# Antibody recognition of a bacterial PAS domain-containing protein, one substitution at a time

The target is a PAS domain-containing protein from an Anaerolineae bacterium.

Target sequence: MTHKADLLTSFFDNADAVMYMKDGQGHFIMVNRRAAELAGLSQEELVGKTSYDLVPKDEADRVSAVDQKVRETRAPLNFKDKLTLPSGEVTLLDHKFPVSIDGYPNAIGGIAIVISE

Starting antibody Fv, heavy chain and then light chain: VH: EVQLQESGPSLVKPSQTLSLTCSVTGDTEKVQLLSWIRKFPGNKLEYMGYILYSGVTLYHPSLKSRISITRDTSKNQYYLQLNSVTTEDTATYYCASGALKVWGAGTTVTVSS VL: DIVLTQSPATLSVTPGDSVSLSCRASQSVDYFLHWYQQKSHESPRLLIKYASTLLSGIPSRFSGSGSGTDFTLSINSVETEDFGMYFCQQSDKAPATFGGGTKLEIK

Modelled complex:
């Protein structure tokens, strides 16, 4: 168990893709190092934040609407978006999907590829 | 682009509150995190804290009891308040954005009686 | 707080020399380490972000390497415009901290 957890953590934090999980209210509950890099915050600082802390309201509203679509349909989707992050503008191809985790109803996960920055 | 400019008093007496303004021009909507940094005599830099677009702040623990970072988005201005200053607060103060990519010109504040 | 120790404190060189500046962290900061240049009477300028990524507009003679606790800024063939102060800064653990700087000066 400890060894498997170490392997998964290493995979998560060394991936060149942005990876995250959000609770049902849009708070980041888990983020990898690449996500922190794009957000311009440490992983520690990013946990508990929402899109409204990181991007302008119109962008955060769009992200939240897509997240809500995933929750309502209970199906994954791909979403391409341009975001104005604290570290700068990025274009992401984000694959969002529902996640079933004890203690986090309506959680979603995401894996995103940076297309341009 | 984004441009930043600090303004405020150059001389403050001990025990007073230091108040500085960072004015943002250009692509003001791109400022999602605004940081304050100071440089002491002797070339030592200290990251004082930041404010996110949401208003959420983070302060250096050594300053937490004395510092306040606020903003007025309608004026595109950000504010630093540092209470109960001493001569050790003498420094050049900078605001910066874009994960410290864009810096203001800096403003030098001397704390002296 | 994570302490960043830069060495040497002063580096005197002739234009054309190649140099390496060291930054050592008191604990791992992964690749969340950045390099700044500050010339007299100027604001700091970000040169390298995330250990090795050169910012647009910065000459290719600058490069960065390292991860964890040991980081290096390299300048191949120093030019007269490169003299000034160099600082490292970590953003892995709050609060963000800066190194004490290395002064690059003409011999």
């Amino acid at each position: 168990m400890t060894h498997k957890a170490d392997l998964l953590t290493s995979f998560f934090d060394n991936a060149d893709a942005v990876m995250y999980m959000k609770d049902g209210q849009g708070h980041f509950i888990m983020v990898n190092r690449r996500a922190a890099e794009l957000a311009g915050l440490s992983q520690e600082e990013l946990v508990g934040k929402t899109s409204y802390d990181l991007v302008p309201k119109d962008e955060a509203d769009r992200v939240s609407a897509v997240d809500q679509k995933v929750r309502e349909t209970r199906a994954p989707l791909n979403f391409k978006d341009k975001l104005t992050l604290p570290s700068g503008e990025v274009t992401l191809l984000d694959h969002k999907f529902p996640v079933s985790i004890d203690g986090y109803p309506n959680a979603i996960g995401g894996i995103a590829i940076v297309i341009s920055e | 682009e984004v441009q930043l400019q600090e303004s405020g008093p150059s001389l403050v007496k001990p025990s007073q509150t230091l108040s500085l303004t960072c004015s943002v021009t250009g692509d003001t909507e791109k400022v999602q995190l605004l940081s304050w940094i100071r440089k002491f005599p002797g070339n030592k830099l200290e990251y004082m804290g930041y404010i996110l677009y949401s208003g959420v702040t983070l302060y250096h623990p050594s300053l937490k009891s004395r510092i306040s970072i606020t903003r007025d988005t309608s004026k595109n201005q950000y504010y630093l308040q540092l209470n109960s200053v001493t001569t050790e607060d003498t420094a050049t103060y900078y605001c910066a954005s874009g994960a410290l990519k864009v810096w203001g010109a800096g403003t030098t504040v001397t704390v002296s009686s | 707080d994570i302490v960043l120790t830069q060495s040497p404190a002063t580096l005197s060189v002739t234009p054309g020399d190649s140099v390496s500046l060291s930054c050592r962290a008191s604990q791992s900061v992964d690749y969340f380490l950045h390099w700044y240049q500050q010339k007299s009477h100027e604001s700091p300028r970000l040169l390298i972000k995330y250990a090795s990524t050169l910012l647009s507009g910065i000459p290719s003679r600058f490069s960065g390497s390292g991860s964890g606790t040991d980081f290096t800024l390299s300048i191949n063939s120093v030019e007269t415009e490169d003299f000034g102060m160099y600082f490292c800064q970590q953003s892995d653990k709050a609060p963000a901290t800066f190194g004490g700087g290395t002064k690059l000066e003409i011999k």

All structures and binding outcomes described here were computed by a prediction model; none was measured in an assay.

## 1. Heavy-chain p.Tyr50His

The starting design was the first baseline. Residues are numbered sequentially along each chain, not by an antibody scheme. Heavy-chain Tyr50, in CDR-H2, packed against target Leu41 and Glu45 and also formed a hydrogen bond to Glu45. The substitution replaced its phenol ring with the smaller imidazole ring of histidine.

The mutant was predicted to bind about as well as the baseline, which was kept. In the model, His50 retained the hydrogen bond to target Glu45 but no longer packed on Leu41. A likely reading is that a polar ring able to hydrogen-bond with the acidic Glu45 preserved enough of tyrosine's role to offset the lost packing.

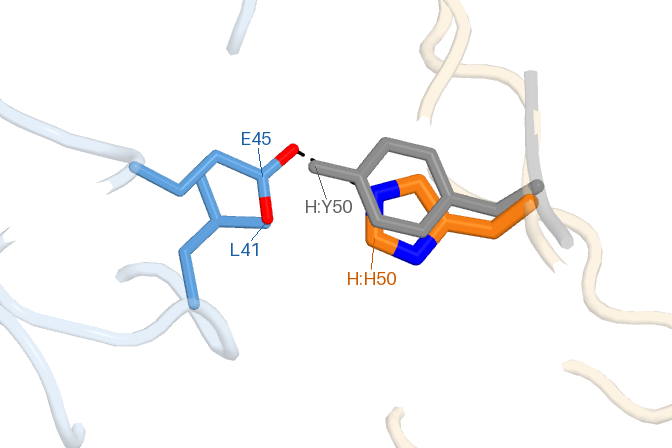
Close-up of heavy-chain p.Tyr50His near target Leu41 and Glu45, with the old side chain in gray, the new one in orange and target residues in blue. Throughout, dashed lines are the polar contacts of just the one model drawn; only those that persist from model to model count as bonds in the text.

## 2. Light-chain p.Tyr31Phe

Light-chain Tyr31 sits in CDR-L1. In the baseline its side chain packed on target Arg33 and formed a hydrogen bond to target Glu37. Phenylalanine keeps the aromatic ring and removes only the hydroxyl group.

This substitution was predicted to be strongly damaging, and the baseline did not change. The model gave no trustworthy placement for the mutant, so its new contacts cannot be read. The hydroxyl was the only group removed, which suggests that losing the hydrogen bond to Glu37 mattered.

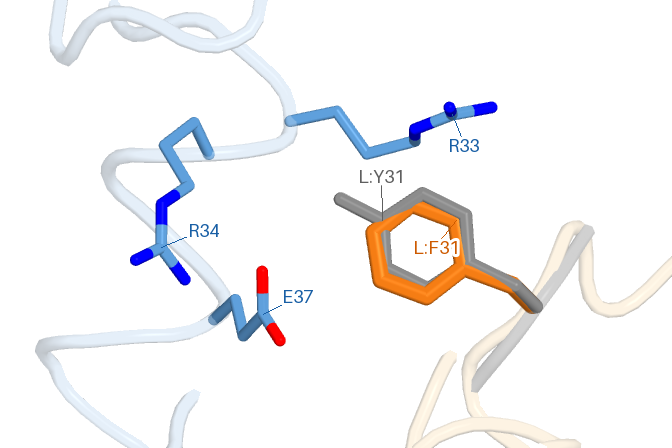
Close-up of light-chain p.Tyr31Phe with target Arg33, Arg34 and Glu37.

## 3. Heavy-chain p.Gln32Leu

In CDR-H1, heavy-chain Gln32 lay against target Pro56, Thr84, Leu85 and Pro86. These were packing contacts, with no hydrogen bond from the glutamine amide to the target. Leucine is of broadly similar length but has a nonpolar side chain.

The mutant scored plainly above the baseline and became the new baseline, so Leu32 was carried into every later trial. Leu32 packed on the same four target residues. Since the contacts themselves did not change, the gain probably reflects a better match of polarity: a greasy side chain suits a patch made largely of proline and leucine, and no amide has to be buried there.

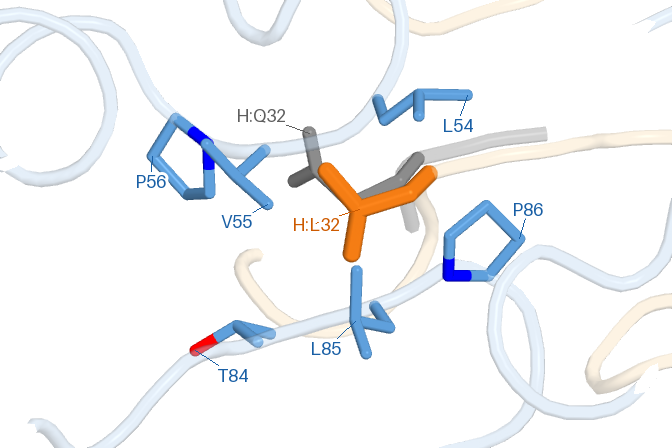
Close-up of heavy-chain p.Gln32Leu with target Leu54, Val55, Pro56, Thr84, Leu85 and Pro86.

## 4. Heavy-chain p.Ser54Asn

Heavy-chain Ser54, in CDR-H2, packed on target Asp53 and hydrogen-bonded to it. Asparagine is also polar and uncharged, but it is bulkier.

Binding was predicted to be much weaker, and the baseline with Leu32 stood. No reliable position emerged for the mutant, leaving its contacts with Asp53 unknown. Because asparagine can also form hydrogen bonds, lost polarity is a poor explanation; its extra size beside Asp53 is a more plausible one.

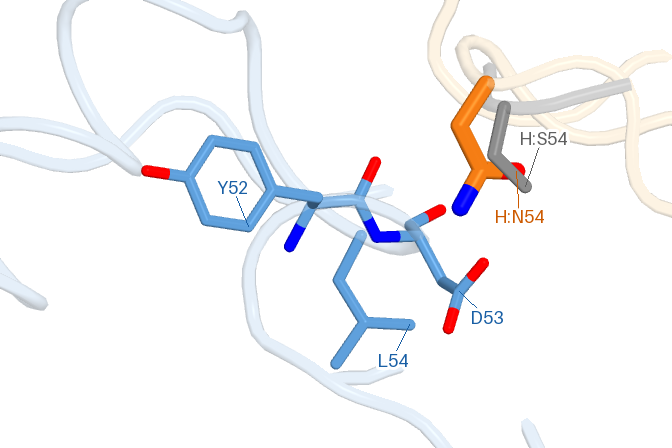
Close-up of heavy-chain p.Ser54Asn, laid onto the earlier design's pose, with target Tyr52, Asp53 and Leu54.

## 5. Heavy-chain p.Tyr50Asn

This trial returned to heavy-chain Tyr50, which still packed on target Leu41 and Glu45 and hydrogen-bonded to Glu45. Asparagine offers a polar group but has no ring and a shorter reach.

The substitution was predicted to be harmful, and the baseline was retained. Asn50 made no lasting contact with the target. Histidine at this position had kept the Glu45 hydrogen bond, whereas asparagine lost it, so the shorter side chain probably could not replace what the ring-bearing residues provided.

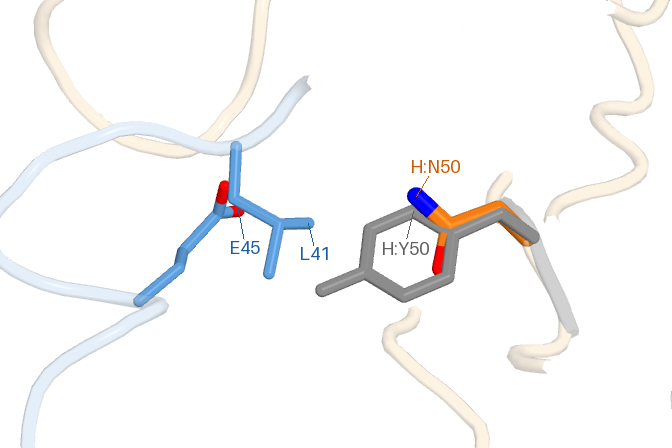
Close-up of heavy-chain p.Tyr50Asn near target Leu41 and Glu45.

## 6. Heavy-chain p.Leu52Ile

Heavy-chain Leu52, in CDR-H2, packed on target Lys49. Isoleucine has the same number of carbon atoms and is similarly hydrophobic, but its side chain branches closer to the backbone.

The mutant scored far below the baseline, which remained in place. The model could not position it with confidence. Hydrophobicity hardly changed, so the likeliest culprit is side-chain shape, although the single contact with Lys49 does not explain why the predicted loss was so large.

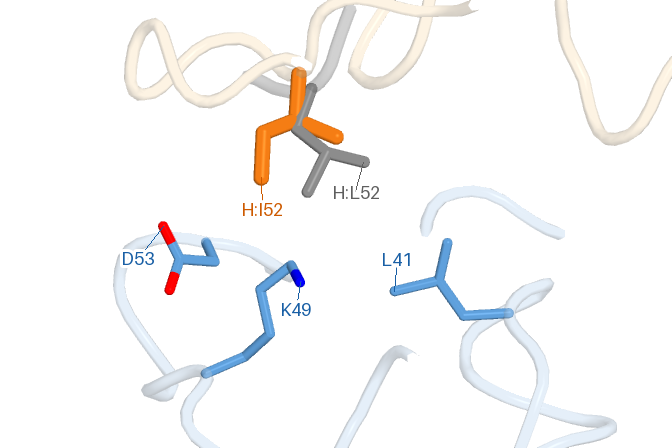
Close-up of heavy-chain p.Leu52Ile with target Leu41, Lys49 and Asp53.

## 7. Heavy-chain p.Ser54Gly

Here heavy-chain Ser54, with its packing and hydrogen bond to target Asp53, was reduced to glycine, which has no side chain beyond a hydrogen atom.

The mutant was predicted to bind worse than the baseline, so Ser54 stayed. Gly54 still reached Asp53 through a hydrogen bond between the two backbones, and nearby heavy-chain Leu52 gained packing on target Leu41. These contacts did not rescue the prediction. The loss is consistent with a useful role for the small polar serine side chain at Asp53.

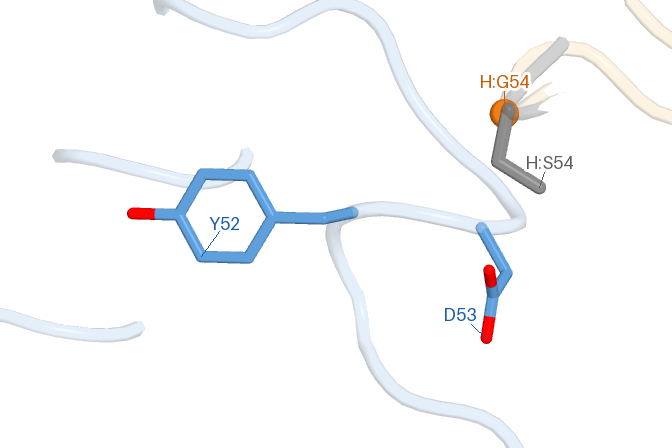
Close-up of heavy-chain p.Ser54Gly with target Tyr52 and Asp53.

## 8. Heavy-chain p.Leu33Asn

Heavy-chain Leu33 neighbors Leu32 in CDR-H1. In the baseline it packed on target Leu41 and Pro86, both nonpolar. Asparagine is close to leucine in size but carries a polar amide.

The substitution was predicted to weaken binding severely, and Leu33 was kept. The mutant had no dependable modelled pose. The probable problem is polarity: an amide would sit where the baseline presented a hydrophobic side chain to a leucine and a proline.

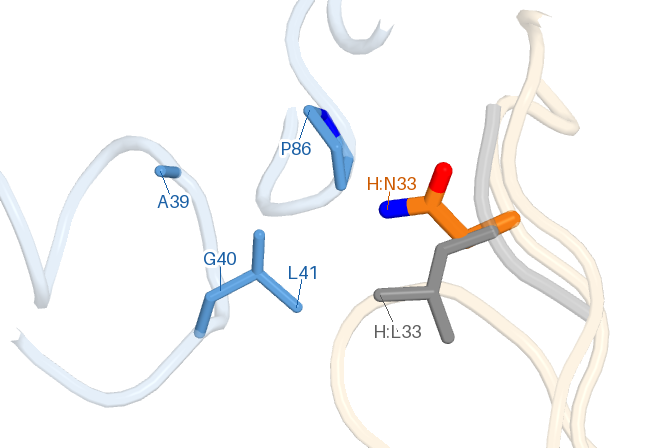
Close-up of heavy-chain p.Leu33Asn, laid onto the earlier design's pose, with target Ala39, Gly40, Leu41 and Pro86.

## 9. Light-chain p.Tyr50Arg

Light-chain Tyr50, in CDR-L2, packed on target Glu37. It is a different residue from heavy-chain Tyr50. Arginine exchanges the aromatic ring for a long, positively charged side chain.

The outcome was a large predicted loss, with the baseline unchanged. The model reached no firm answer on how this mutant would sit. Opposite charges might have been expected to favor arginine near Glu37, so charge pairing alone does not account for the result. Loss of the aromatic ring is one possible cause.

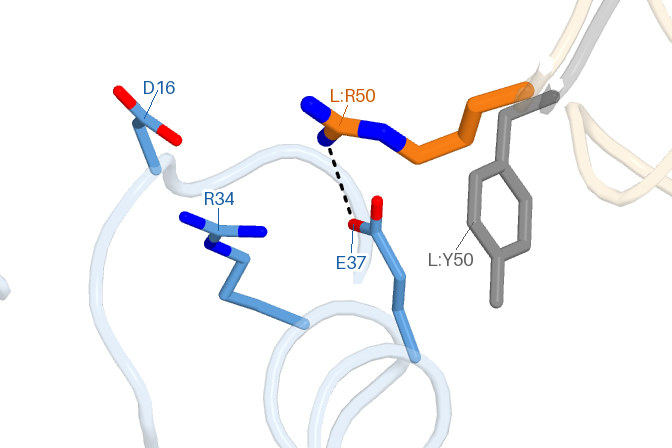
Close-up of light-chain p.Tyr50Arg with target Asp16, Arg34 and Glu37.

## 10. Light-chain p.Tyr31Asn

Light-chain Tyr31 now packed on both target Arg33 and Glu37 and kept its hydrogen bond to Glu37. Asparagine preserves polarity but removes the ring and shortens the side chain.

The mutant was predicted to bind far worse, and Tyr31 remained in the baseline. Again, the predicted pose was too uncertain to interpret. Phenylalanine had kept the ring without the hydroxyl; asparagine kept a polar group without the ring. Both failed badly in the predictions, which suggests that this site needs the two features together.

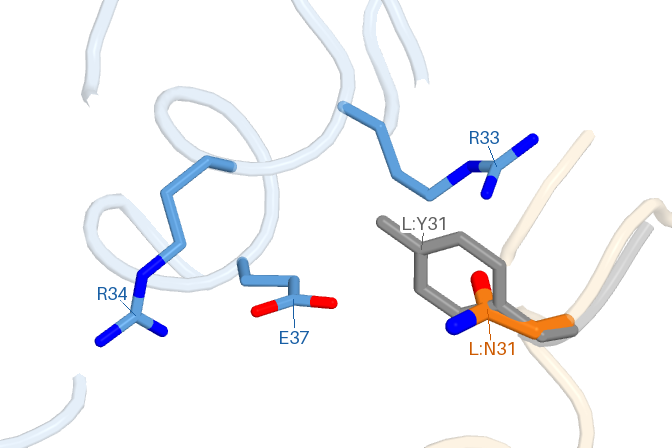
Close-up of light-chain p.Tyr31Asn with target Arg33, Arg34 and Glu37.

## 11. Light-chain p.Lys93Ser

Light-chain Lys93 lies in CDR-L3, at the edge of the interface, where it made only marginal contact with target Glu44. Serine is much shorter and has no charge.

Despite that slight contact, the substitution was predicted to be highly damaging, and the lysine was retained. The mutant's placement was unresolved. Removing a positive charge near the acidic Glu44 may have cost a favorable attraction, but the contact seen in the baseline is too small to explain the full effect.

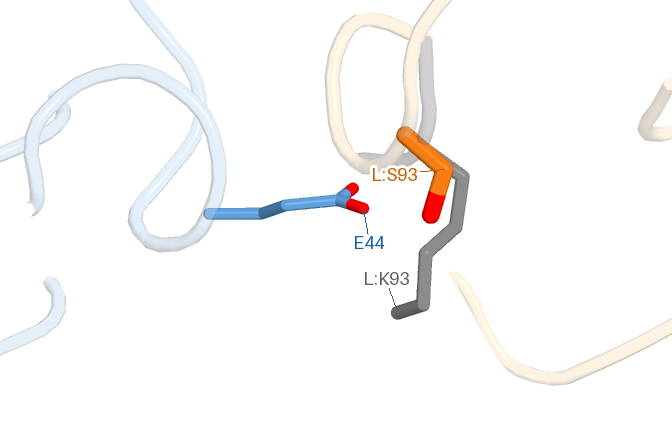
Close-up of light-chain p.Lys93Ser, laid onto the earlier design's pose, with target Glu44.

## 12. Light-chain p.Asp92Ser

Next to Lys93 in CDR-L3, light-chain Asp92 lightly touched target Ser42. Serine removes the negative charge and leaves a smaller polar side chain.

The mutant was predicted to bind better by a plain margin. It became the new baseline, now carrying heavy-chain Leu32 and light-chain Ser92. Ser92 made the same faint contact with target Ser42, so direct contacts do not explain the gain. One plausible cause is reduced charge repulsion, because this part of the target also contains Glu44 and Glu45.

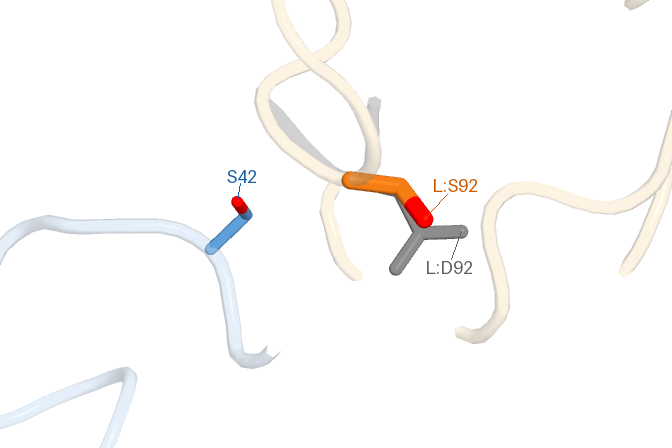
Close-up of light-chain p.Asp92Ser near target Ser42.

## 13. Light-chain p.Phe32Met

Light-chain Phe32, in CDR-L1, packed on target Arg33 and Ala36. Methionine is also hydrophobic, but it is flexible and lacks an aromatic ring.

The substitution was predicted to be harmful, and the updated baseline kept Phe32. Met32 packed on target Glu37 instead of Arg33 and Ala36. An aromatic face probably suits Arg33 and Ala36 better than a flexible chain that settles against an acidic residue.

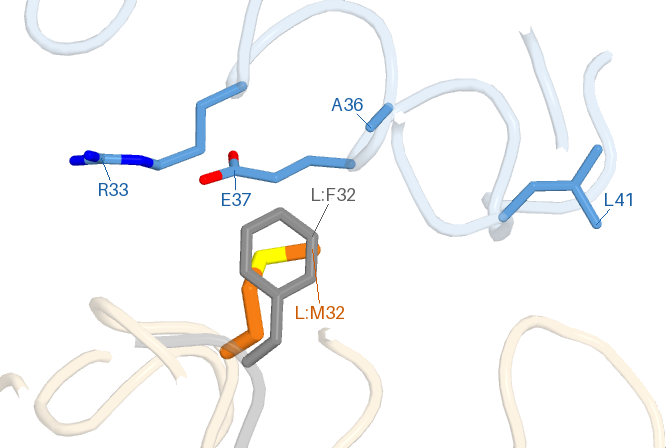
Close-up of light-chain p.Phe32Met with target Arg33, Ala36, Glu37 and Leu41.

## 14. Heavy-chain p.Glu29Ser

Heavy-chain Glu29, in CDR-H1, came only just within reach of target Thr84. Serine removes its negative charge and most of its length.

The change was predicted to be tolerated, with binding about equal to the baseline, so Glu29 was not replaced. Ser29 had the same fleeting contact with Thr84. With so little interaction in either version, there was probably little to gain or lose.

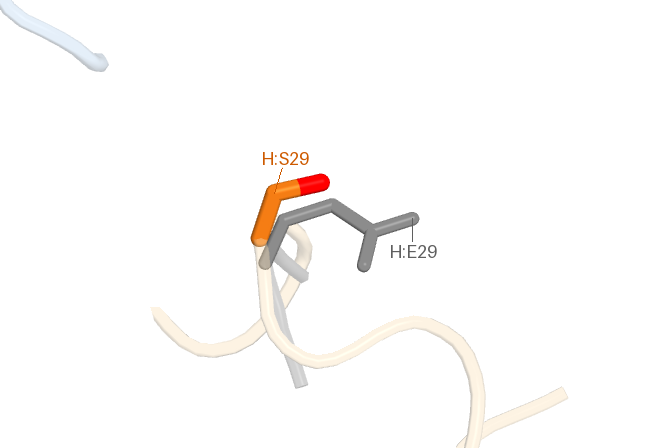
Close-up of heavy-chain p.Glu29Ser, where no target residue is close enough to be drawn.

## 15. Heavy-chain p.Tyr50Ile

At heavy-chain position 50, the baseline tyrosine packed on target Leu41 and Glu45 and hydrogen-bonded to Glu45. Isoleucine is hydrophobic, with neither a ring nor a polar group in its side chain.

The mutant scored far below the baseline, and Tyr50 was kept. Ile50 only grazed Leu41 and lost Glu45 altogether. Elsewhere, heavy-chain Leu52 packed on target Asp53 and heavy-chain Tyr53 formed a backbone-to-backbone hydrogen bond with it, while heavy-chain Leu32 lost its packing on Val55. A nonpolar side chain probably cannot satisfy the acidic Glu45.

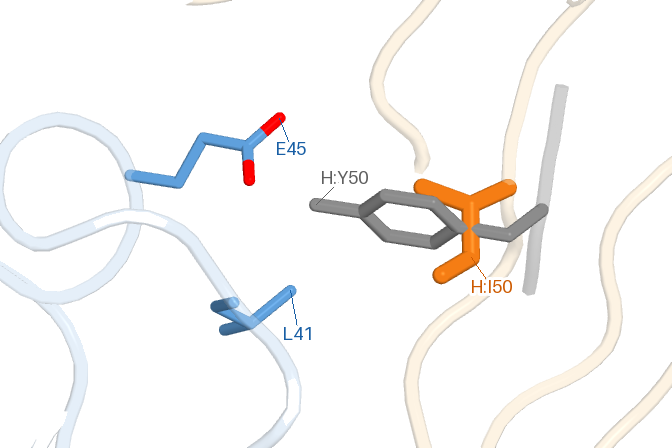
Close-up of heavy-chain p.Tyr50Ile near target Leu41 and Glu45.

## 16. Heavy-chain p.Leu52His

Heavy-chain Leu52 again packed on target Lys49. Histidine substitutes a polar ring for the flexible hydrophobic side chain.

Binding was predicted to weaken greatly, leaving the baseline as it was. No pose could be assigned with confidence. Isoleucine had also done very poorly here, so polarity cannot be the whole explanation; the site appears to favor leucine's particular shape as well as its hydrophobic character.

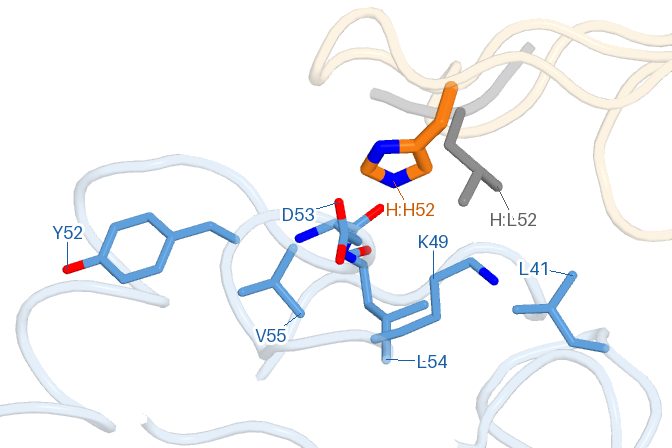
Close-up of heavy-chain p.Leu52His, laid onto the earlier design's pose, with target Leu41, Lys49, Tyr52, Asp53, Leu54 and Val55.

## 17. Light-chain p.Tyr50Asn

Light-chain Tyr50 still packed on target Glu37. Asparagine is smaller, polar and uncharged, and it lacks the aromatic ring.

The mutant was predicted to bind worse, so the tyrosine stayed. Asn50 packed on Glu37 and even formed a hydrogen bond to it, while heavy-chain Leu33 and Leu52 both gained packing on target Leu41. The added contacts therefore do not explain the loss. As with arginine, the missing aromatic surface is a possible reason.

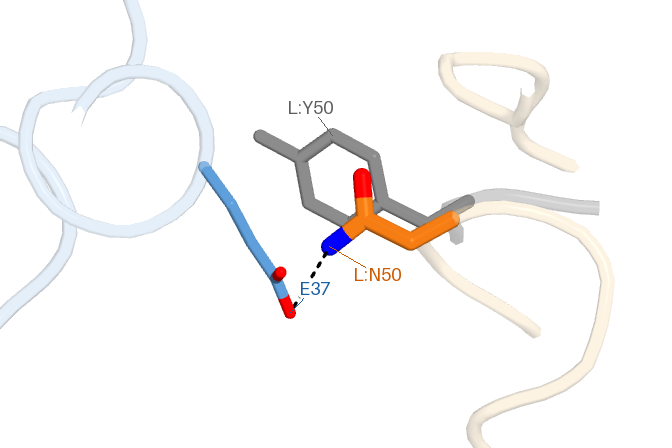
Close-up of light-chain p.Tyr50Asn near target Glu37.

## 18. Heavy-chain p.Tyr53Ser

Heavy-chain Tyr53, in CDR-H2, packed on target Pro56. Serine removes the ring and leaves a short polar side chain.

The substitution was predicted to be harmless but not advantageous, and the baseline was unchanged. Ser53 lost the packing on Pro56 and made only glancing contact with target Tyr52, Asp53 and Val55. The tyrosine's packing on Pro56 therefore seems to have contributed little to predicted binding.

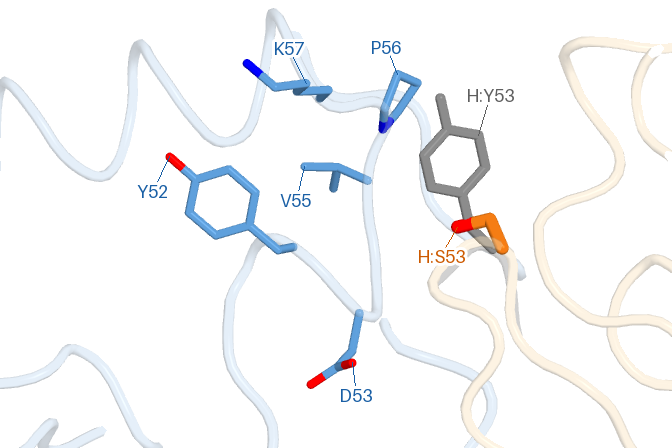
Close-up of heavy-chain p.Tyr53Ser with target Tyr52, Asp53, Val55, Pro56 and Lys57.

## The best design

The best design overall combined heavy-chain p.Gln32Leu + light-chain p.Asp92Ser. It was predicted to bind far better than the starting design, with a confidently modelled interface.

Final antibody Fv, heavy chain and then light chain: VH: EVQLQESGPSLVKPSQTLSLTCSVTGDTEKVLLLSWIRKFPGNKLEYMGYILYSGVTLYHPSLKSRISITRDTSKNQYYLQLNSVTTEDTATYYCASGALKVWGAGTTVTVSS VL: DIVLTQSPATLSVTPGDSVSLSCRASQSVDYFLHWYQQKSHESPRLLIKYASTLLSGIPSRFSGSGSGTDFTLSINSVETEDFGMYFCQQSSKAPATFGGGTKLEIK

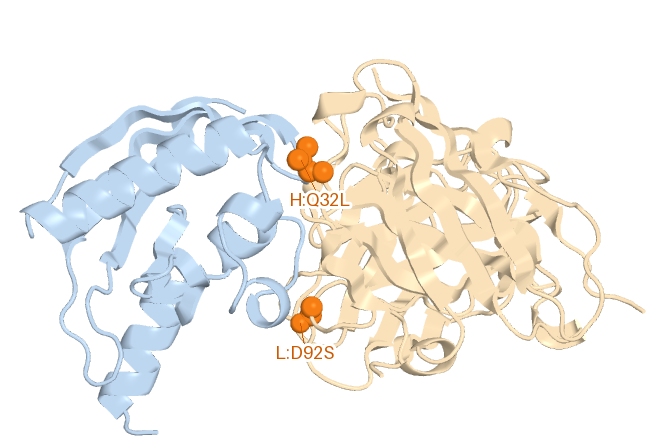
The whole final complex, with the target in pale blue, the binder in pale orange and the side chains that differ from the start shown as orange spheres.

## What this target wants from a binder

The predictions favor a hydrophobic heavy-chain CDR-H1 against the target surface formed by Val55, Pro56, Leu85 and Pro86. Leucine at heavy-chain position 32 improved on glutamine, and neighboring Leu33 should not be exchanged for asparagine.

In CDR-H2, heavy-chain position 50 needs a ring that can also hydrogen-bond to target Glu45: tyrosine and histidine were comparable, while asparagine and isoleucine were worse. Position 52 favors leucine over both isoleucine and histidine. Position 54 favors serine, small but still polar, beside target Asp53. Heavy-chain positions 29 and 53 appear more permissive, at least toward serine.

On the light chain, the predictions favor tyrosine at position 31, where both ring and hydroxyl seem to matter near target Arg33 and Glu37. They also favor phenylalanine over methionine at position 32 and tyrosine over arginine or asparagine at position 50. Light-chain Asp30, which formed a salt bridge with target Arg33 in the final model, was never varied, so its importance remains untested.

Around target Ser42, Glu44 and Glu45, the results favor keeping light-chain Lys93 and avoiding a negative charge at position 92. Charge is a reasonable explanation for both, but not a proven one. More broadly, extra contacts did not guarantee better predicted binding, and residues with only slight contact sometimes mattered a great deal.